User: The target is a DUF4174 domain-containing protein, possibly just one domain of it. Where does my 67-residue minibinder sit on it?

Target: MKNPLILKILILMSLFATKPMSAQNLDNHKWKHRTLIIKTAVDHSERFADQLLEFKDSNKELRERKLVLYAIRQDEFSFTDYTNNMENYTGKLPEKGIKPMLNANEAFEIILIGLDGGIKLRKNDIVSREELFSIIDAMPMRRNEMRN

Starting binder: SQLEKYLALKADYDALDFSSMAAMEAFAEKYMKQYVELMKAPGKDEVIVKEMHKMMDKLVKHGVDLD

Computed backbone of the complex, before any changes:
Amino acid sequence: MKNPLILKILILMSLFATKPMSAQNLDNHKWKHRTLIIKTAVDHSERFADQLLEFKDSNKELRERKLVLYAIRQDEFSFTDYTNNMENYTGKLPEKGIKPMLNANEAFEIILIGLDGGIKLRKNDIVSREELFSIIDAMPMRRNEMRN
Amino acid sequence: SQLEKYLALKADYDALDFSSMAAMEAFAEKYMKQYVELMKAPGKDEVIVKEMHKMMDKLVKHGVDLD
């Protein structure tokens, strides 16, 4: 059971196994970030704008909850990493990763992905900042983060 | 040390009965405390982090609610 060679091999592999975090690779978020996806299929969506306004002046609270945001307008995305000095990327939405999770028949979607990569919330209407934070703060890992 | 805490947790994990929800939930509580401590530590060992993520993935696969 105690094999220091196996642990030394695992340590060495960690030194070589860095990948740049990709804004579109959801696996890179697993056990690092909770992922918020907000999508509009239409131009000039009031719900999309109002949903983004829920997070105005909330950067600290979003960072504390390890959130990253994908804001999707039709086939384009904007990514914001609240955990990394508001780092931001934009681009065309790839065919893999997020796009297959979206329901093309819905004009508006909000999806929360937990640290485990599982969908924790999916709605087709606005979710208040308070409701979102309550869902996250009830998660066992989040409760342990706040207690310790 | 981080290694000593991990090896103790690994021993508990290796002996864990994955058919017992109660055993898995008791382990998960101990696990989450150590994980949060590790992620806050200066100079956290990334190999230990990666191995602990594998433990979390298996617990989740067996129905444990972590996040």

Model: Binder helix 2 lies against the target helix around P140 and M141, while helix 3 meets target K30 and W31. The binder's tail reaches target R34, L115, D116 and M141. All structures and binding effects here are computed, with no experimental test.

User: Should binder mutations A41V, P42K and H53Q go into affinity maturation?

Model: They're optional; predicted binding is about the same, so the starting design stays. Loop positions 41 and 42 have no steady target contact either way, and glutamine at 53 rests against target W31 as histidine does.

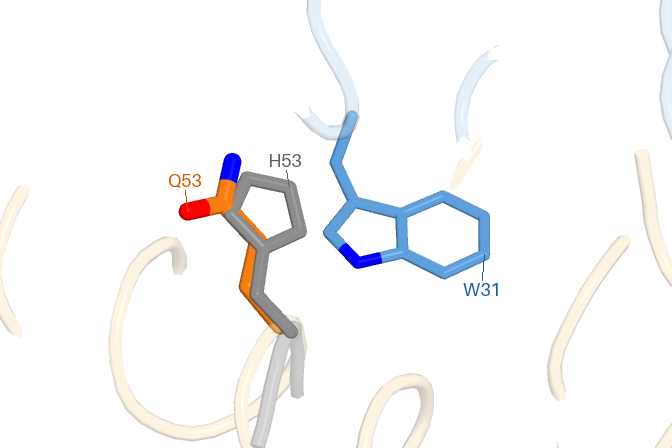
H53Q beside target W31, with the old side chain gray, the new one orange and the target blue. Dashes in these pictures mark polar contacts in a single prediction; some don't hold up in repeat predictions, and the text doesn't count them.

User: Would switching to the Y35L, D65M, L66Y mutant improve our hit?

Model: No, it's a large predicted setback. Originally, binder Y35 touches target M141, D65 touches P140, and L66 touches W31. The mutant cannot be placed reliably, and no single mutation can be blamed.

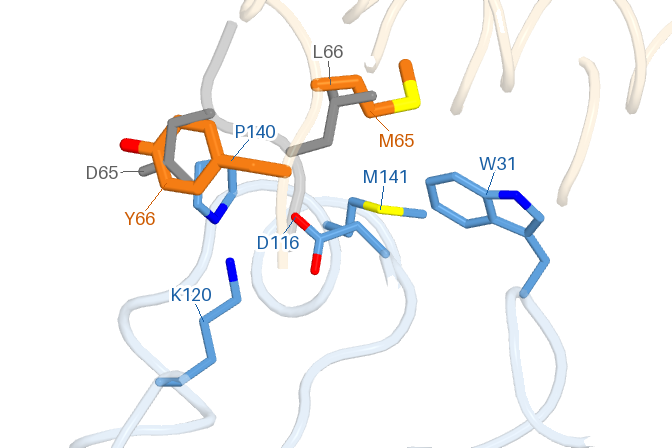
L66Y and D65M with target W31, P140 and M141.

User: Say whether V36Q, V60R and D65K raise binding.

Model: They don't; predicted binding falls sharply. Binder R60 gains a salt bridge to target D116, but loses valine's contact with W31 and brings positive charge near K30. Binder Q36 only grazes target N144 and E145, and K65 hardly reaches P140. The lost packing may outweigh the new bridge.

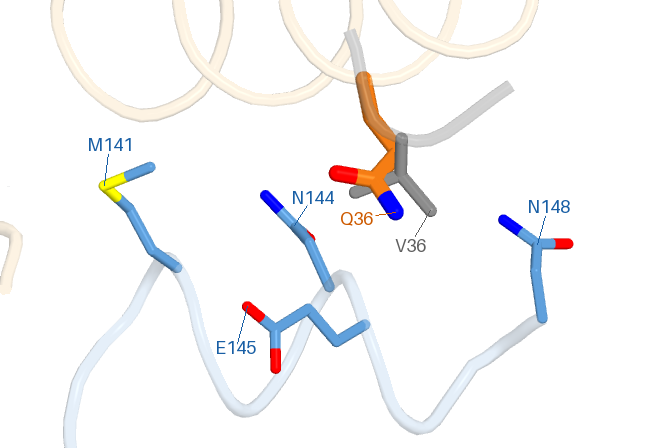
V36Q with target N144, E145 and N148.

User: Should M56Q go into the maturation round?

Model: No; it's predicted to undermine binding. Both side chains touch target W31, but nonpolar methionine probably suits that aromatic ring better than an amide that needs hydrogen-bond partners.

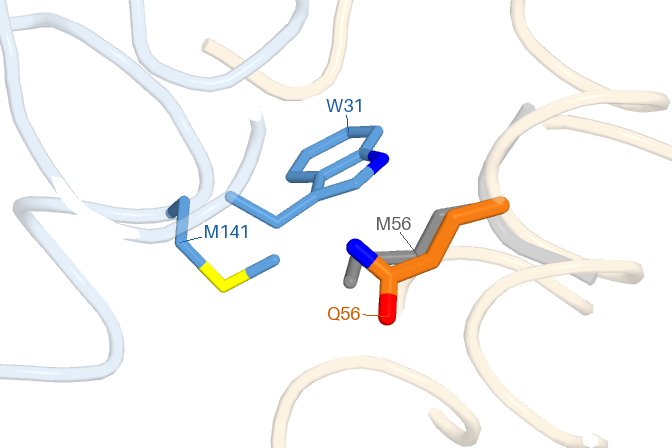
M56Q with target W31 and M141.

User: Would E29L, E51D and D67A improve on the best design so far?

Model: No, a major setback is predicted, with no dependable binding arrangement. The mutations remove the charges pairing binder E29 with target R147 and binder D67 with target R34. Those losses are likelier causes than the change at E51, which has no steady target contact.

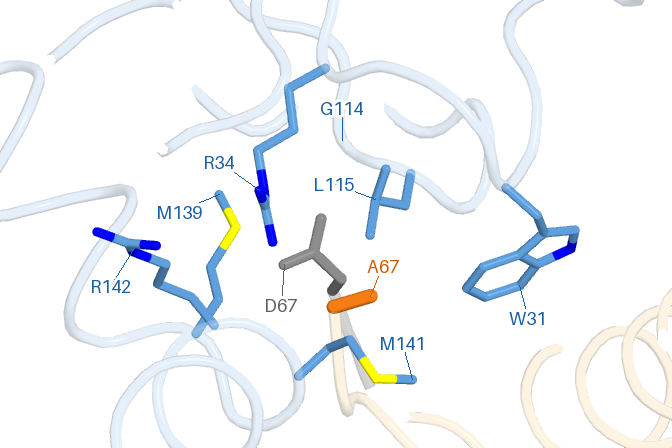
D67A overlaid on the earlier pose, near target R34, L115 and M139.

User: Do D45N, H53M and D57E raise binding?

Model: They don't; modelled binding drops steeply and the placement becomes uncertain. Binder D45 has no steady target contact, but H53 touches target W31, and D57 both hydrogen-bonds to that tryptophan and pairs with target K30. Longer glutamate might spoil this geometry, though its effect isn't isolated.

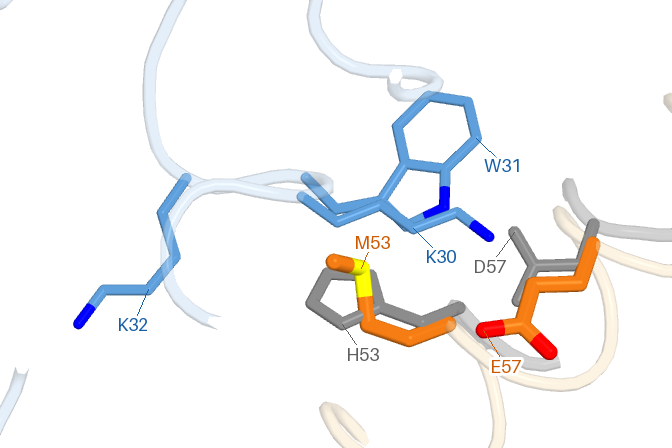
H53M and D57E overlaid on the earlier pose, near target K30 and W31.

User: Does M32A belong in affinity maturation?

Model: It's optional; computed binding hardly changes, and M32 stays. Alanine still touches target P140 and M141 but loses N144. Binder Y31 and M56 gain contact with target M141, and binder E29 pairs with target R143, perhaps offsetting contacts lost around target W31.

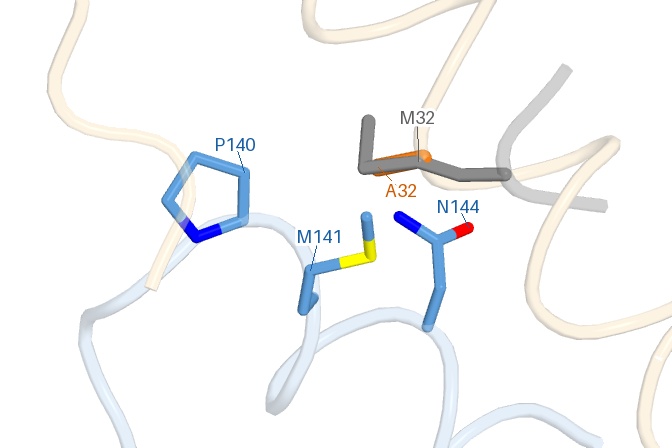
M32A with target P140, M141 and N144.

User: Would the E25K, E46K, H53K mutant make a better hit?

Model: No, it's a predicted setback. Binder K53 still touches target W31, and positions 25 and 46 have no steady target contact, so the contacts don't explain the decline.

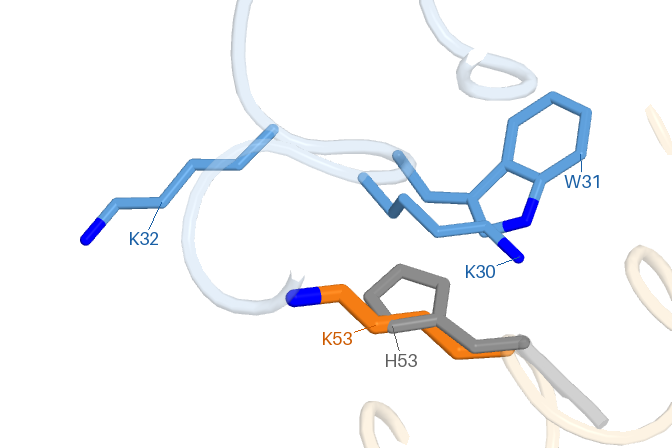
H53K with target K30, W31 and K32.

User: Say whether L66S raises binding.

Model: It doesn't; expected binding is far weaker, with no reliable placement. Binder L66 lies against target W31 while its backbone hydrogen-bonds to target M141. Small, polar serine probably cannot supply the hydrophobic packing that holds the tail there.

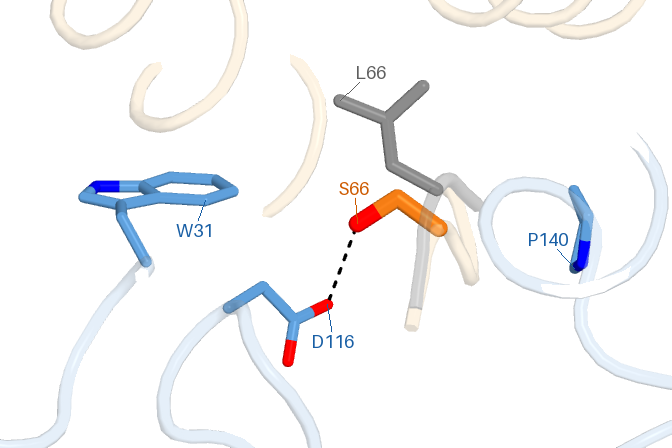
L66S with target W31, D116 and P140.

User: Should M55I go into the maturation round?

Model: Yes; it's predicted to boost binding, making this the best design so far. Neither residue at this helix 3 position steadily touches the target, so contacts offer no explanation. An effect on the binder's own packing is possible.

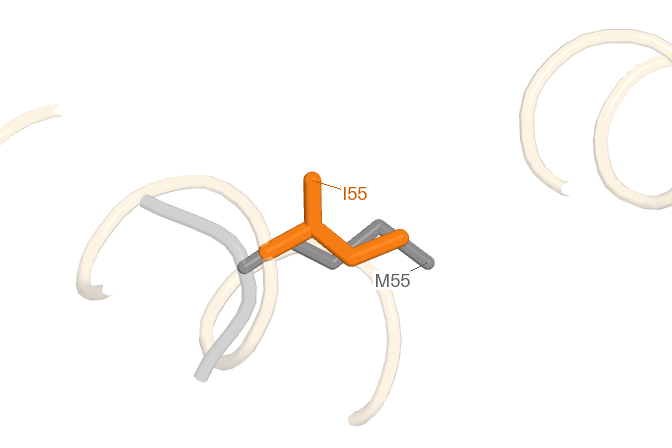
M55I, with no target residue close enough to draw.

User: Would adding Y35F, H53L and D57M improve our hit?

Model: No, it's a severe predicted setback, without a trustworthy pose. Methionine cannot reproduce binder D57's salt bridge to target K30 and is a poor hydrogen-bond partner for W31. The other mutations alter residues touching target M141 and W31, so they may contribute too.

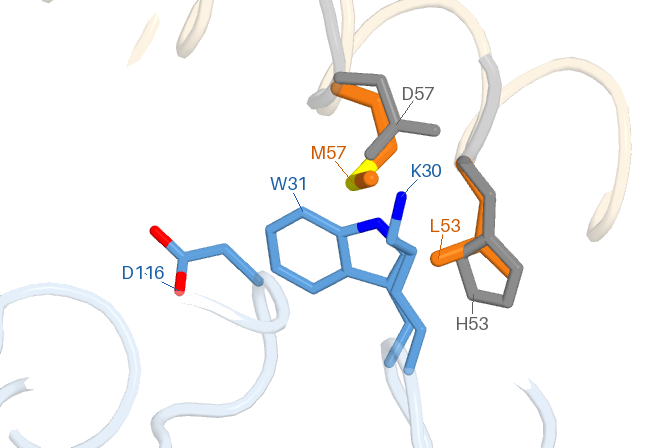
D57M and H53L overlaid on the earlier pose, near target K30 and W31.

User: Do H53L, D65S and L66F raise binding?

Model: They don't; they lower predicted binding. Binder L53 and F66 keep contact with target W31, S65 hydrogen-bonds to target K120, and F66 adds a backbone hydrogen bond to target D116. The contacts leave the decline unexplained.

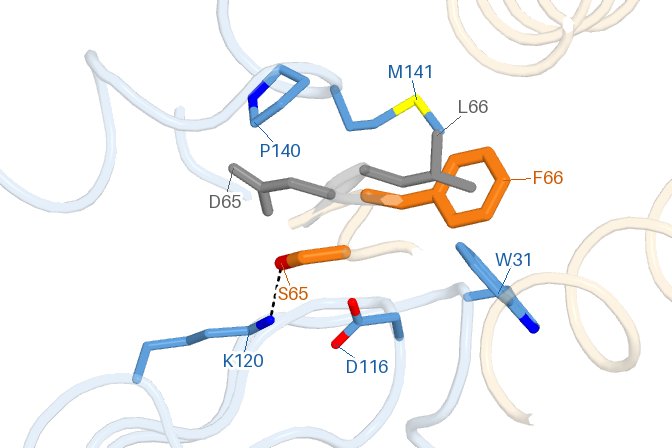
L66F and D65S with target W31, D116 and K120.

User: Should M52I, H53Q and K58R go into affinity maturation?

Model: Yes; they're expected to strengthen binding, and they join M55I in the best design so far. Binder Q53 still touches target W31, while positions 52 and 58, also in helix 3, have no steady target contact. The tail gains hydrogen bonds to target D116 and R142, though binder E29 loses its bridge to target R147. A better-seated tail may explain the gain, but no single mutation can take credit.

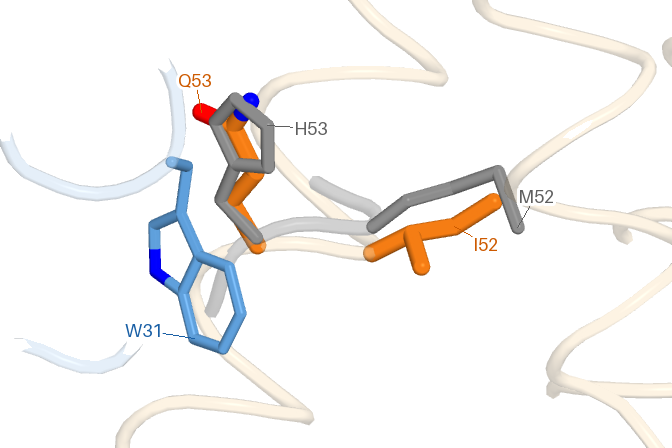
H53Q and M52I with target W31.

User: Would swapping that design for its Q53H, V60L, L66R mutant be an improvement?

Model: No, the prediction is a large setback, with uncertain placement. All three positions touch target W31 beforehand. Bulkier leucine at 60 might crowd it, and charged arginine may be a poor substitute for leucine at 66.

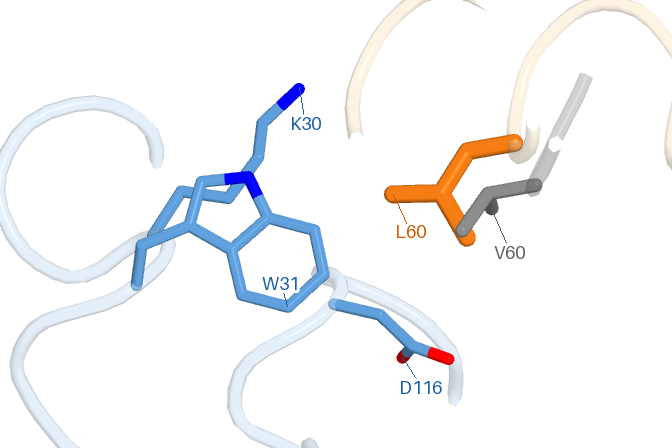
V60L overlaid on the earlier pose, near target K30, W31 and D116.

User: Say whether K40E raises binding.

Model: It doesn't; modelled binding weakens. Binder K40 now donates a hydrogen bond to the backbone of target E145. Glutamate cannot donate that bond and only brushes target K66 and E145, which plausibly explains the loss.

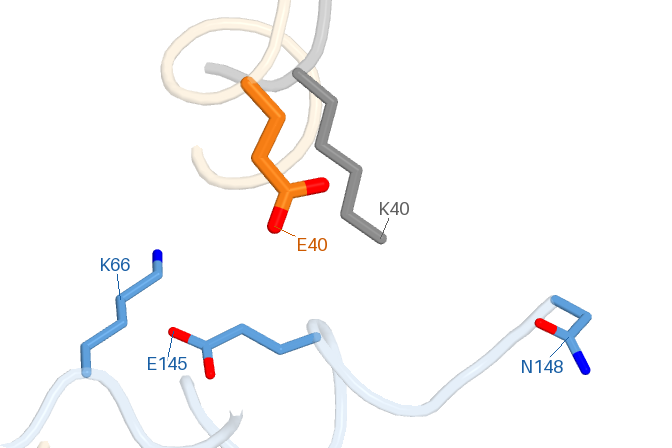
K40E with target K66, E145 and N148.

User: Should D65S alone go into the maturation round?

Model: It's optional; predicted binding is level, so D65 stays. In the best design so far, this tail aspartate pairs with target K120 but sits near negatively charged D116. Serine hydrogen-bonds to K120 instead, so losing both attraction and repulsion may balance out.

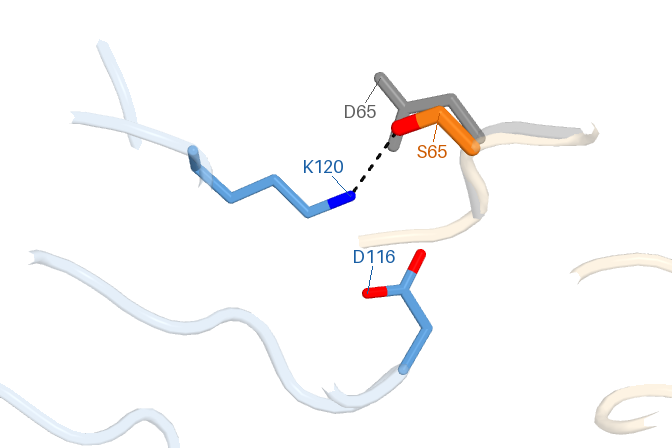
D65S with target D116 and K120.

User: Which design is best overall?

Model: The one carrying M52I, H53Q, M55I and K58R. It has a confidently modelled interface and far better predicted binding than the start.

Final binder: SQLEKYLALKADYDALDFSSMAAMEAFAEKYMKQYVELMKAPGKDEVIVKEIQKIMDRLVKHGVDLD

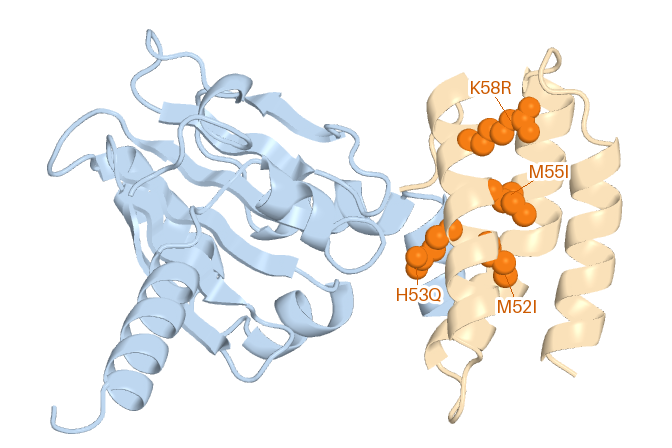
The final complex, with the target pale blue, the binder pale orange and the mutated side chains as orange spheres.

User: What does this target want from a binder?

Model: The predictions favor nonpolar side chains around target W31, supplied by binder M56, V60 and L66, with glutamine or histidine at 53. They also favor keeping aspartates at 57 and 67 opposite target K30 and R34, though that evidence comes from combined mutations.

Along the target helix, binder Y35 and V36 provide packing and K40 donates a hydrogen bond. Position 32 tolerates alanine, and 65 tolerates serine. Away from direct contact, isoleucine is favored at 55.

The clearest things to avoid are polar replacements at 56 or 66 and charge reversal at 40.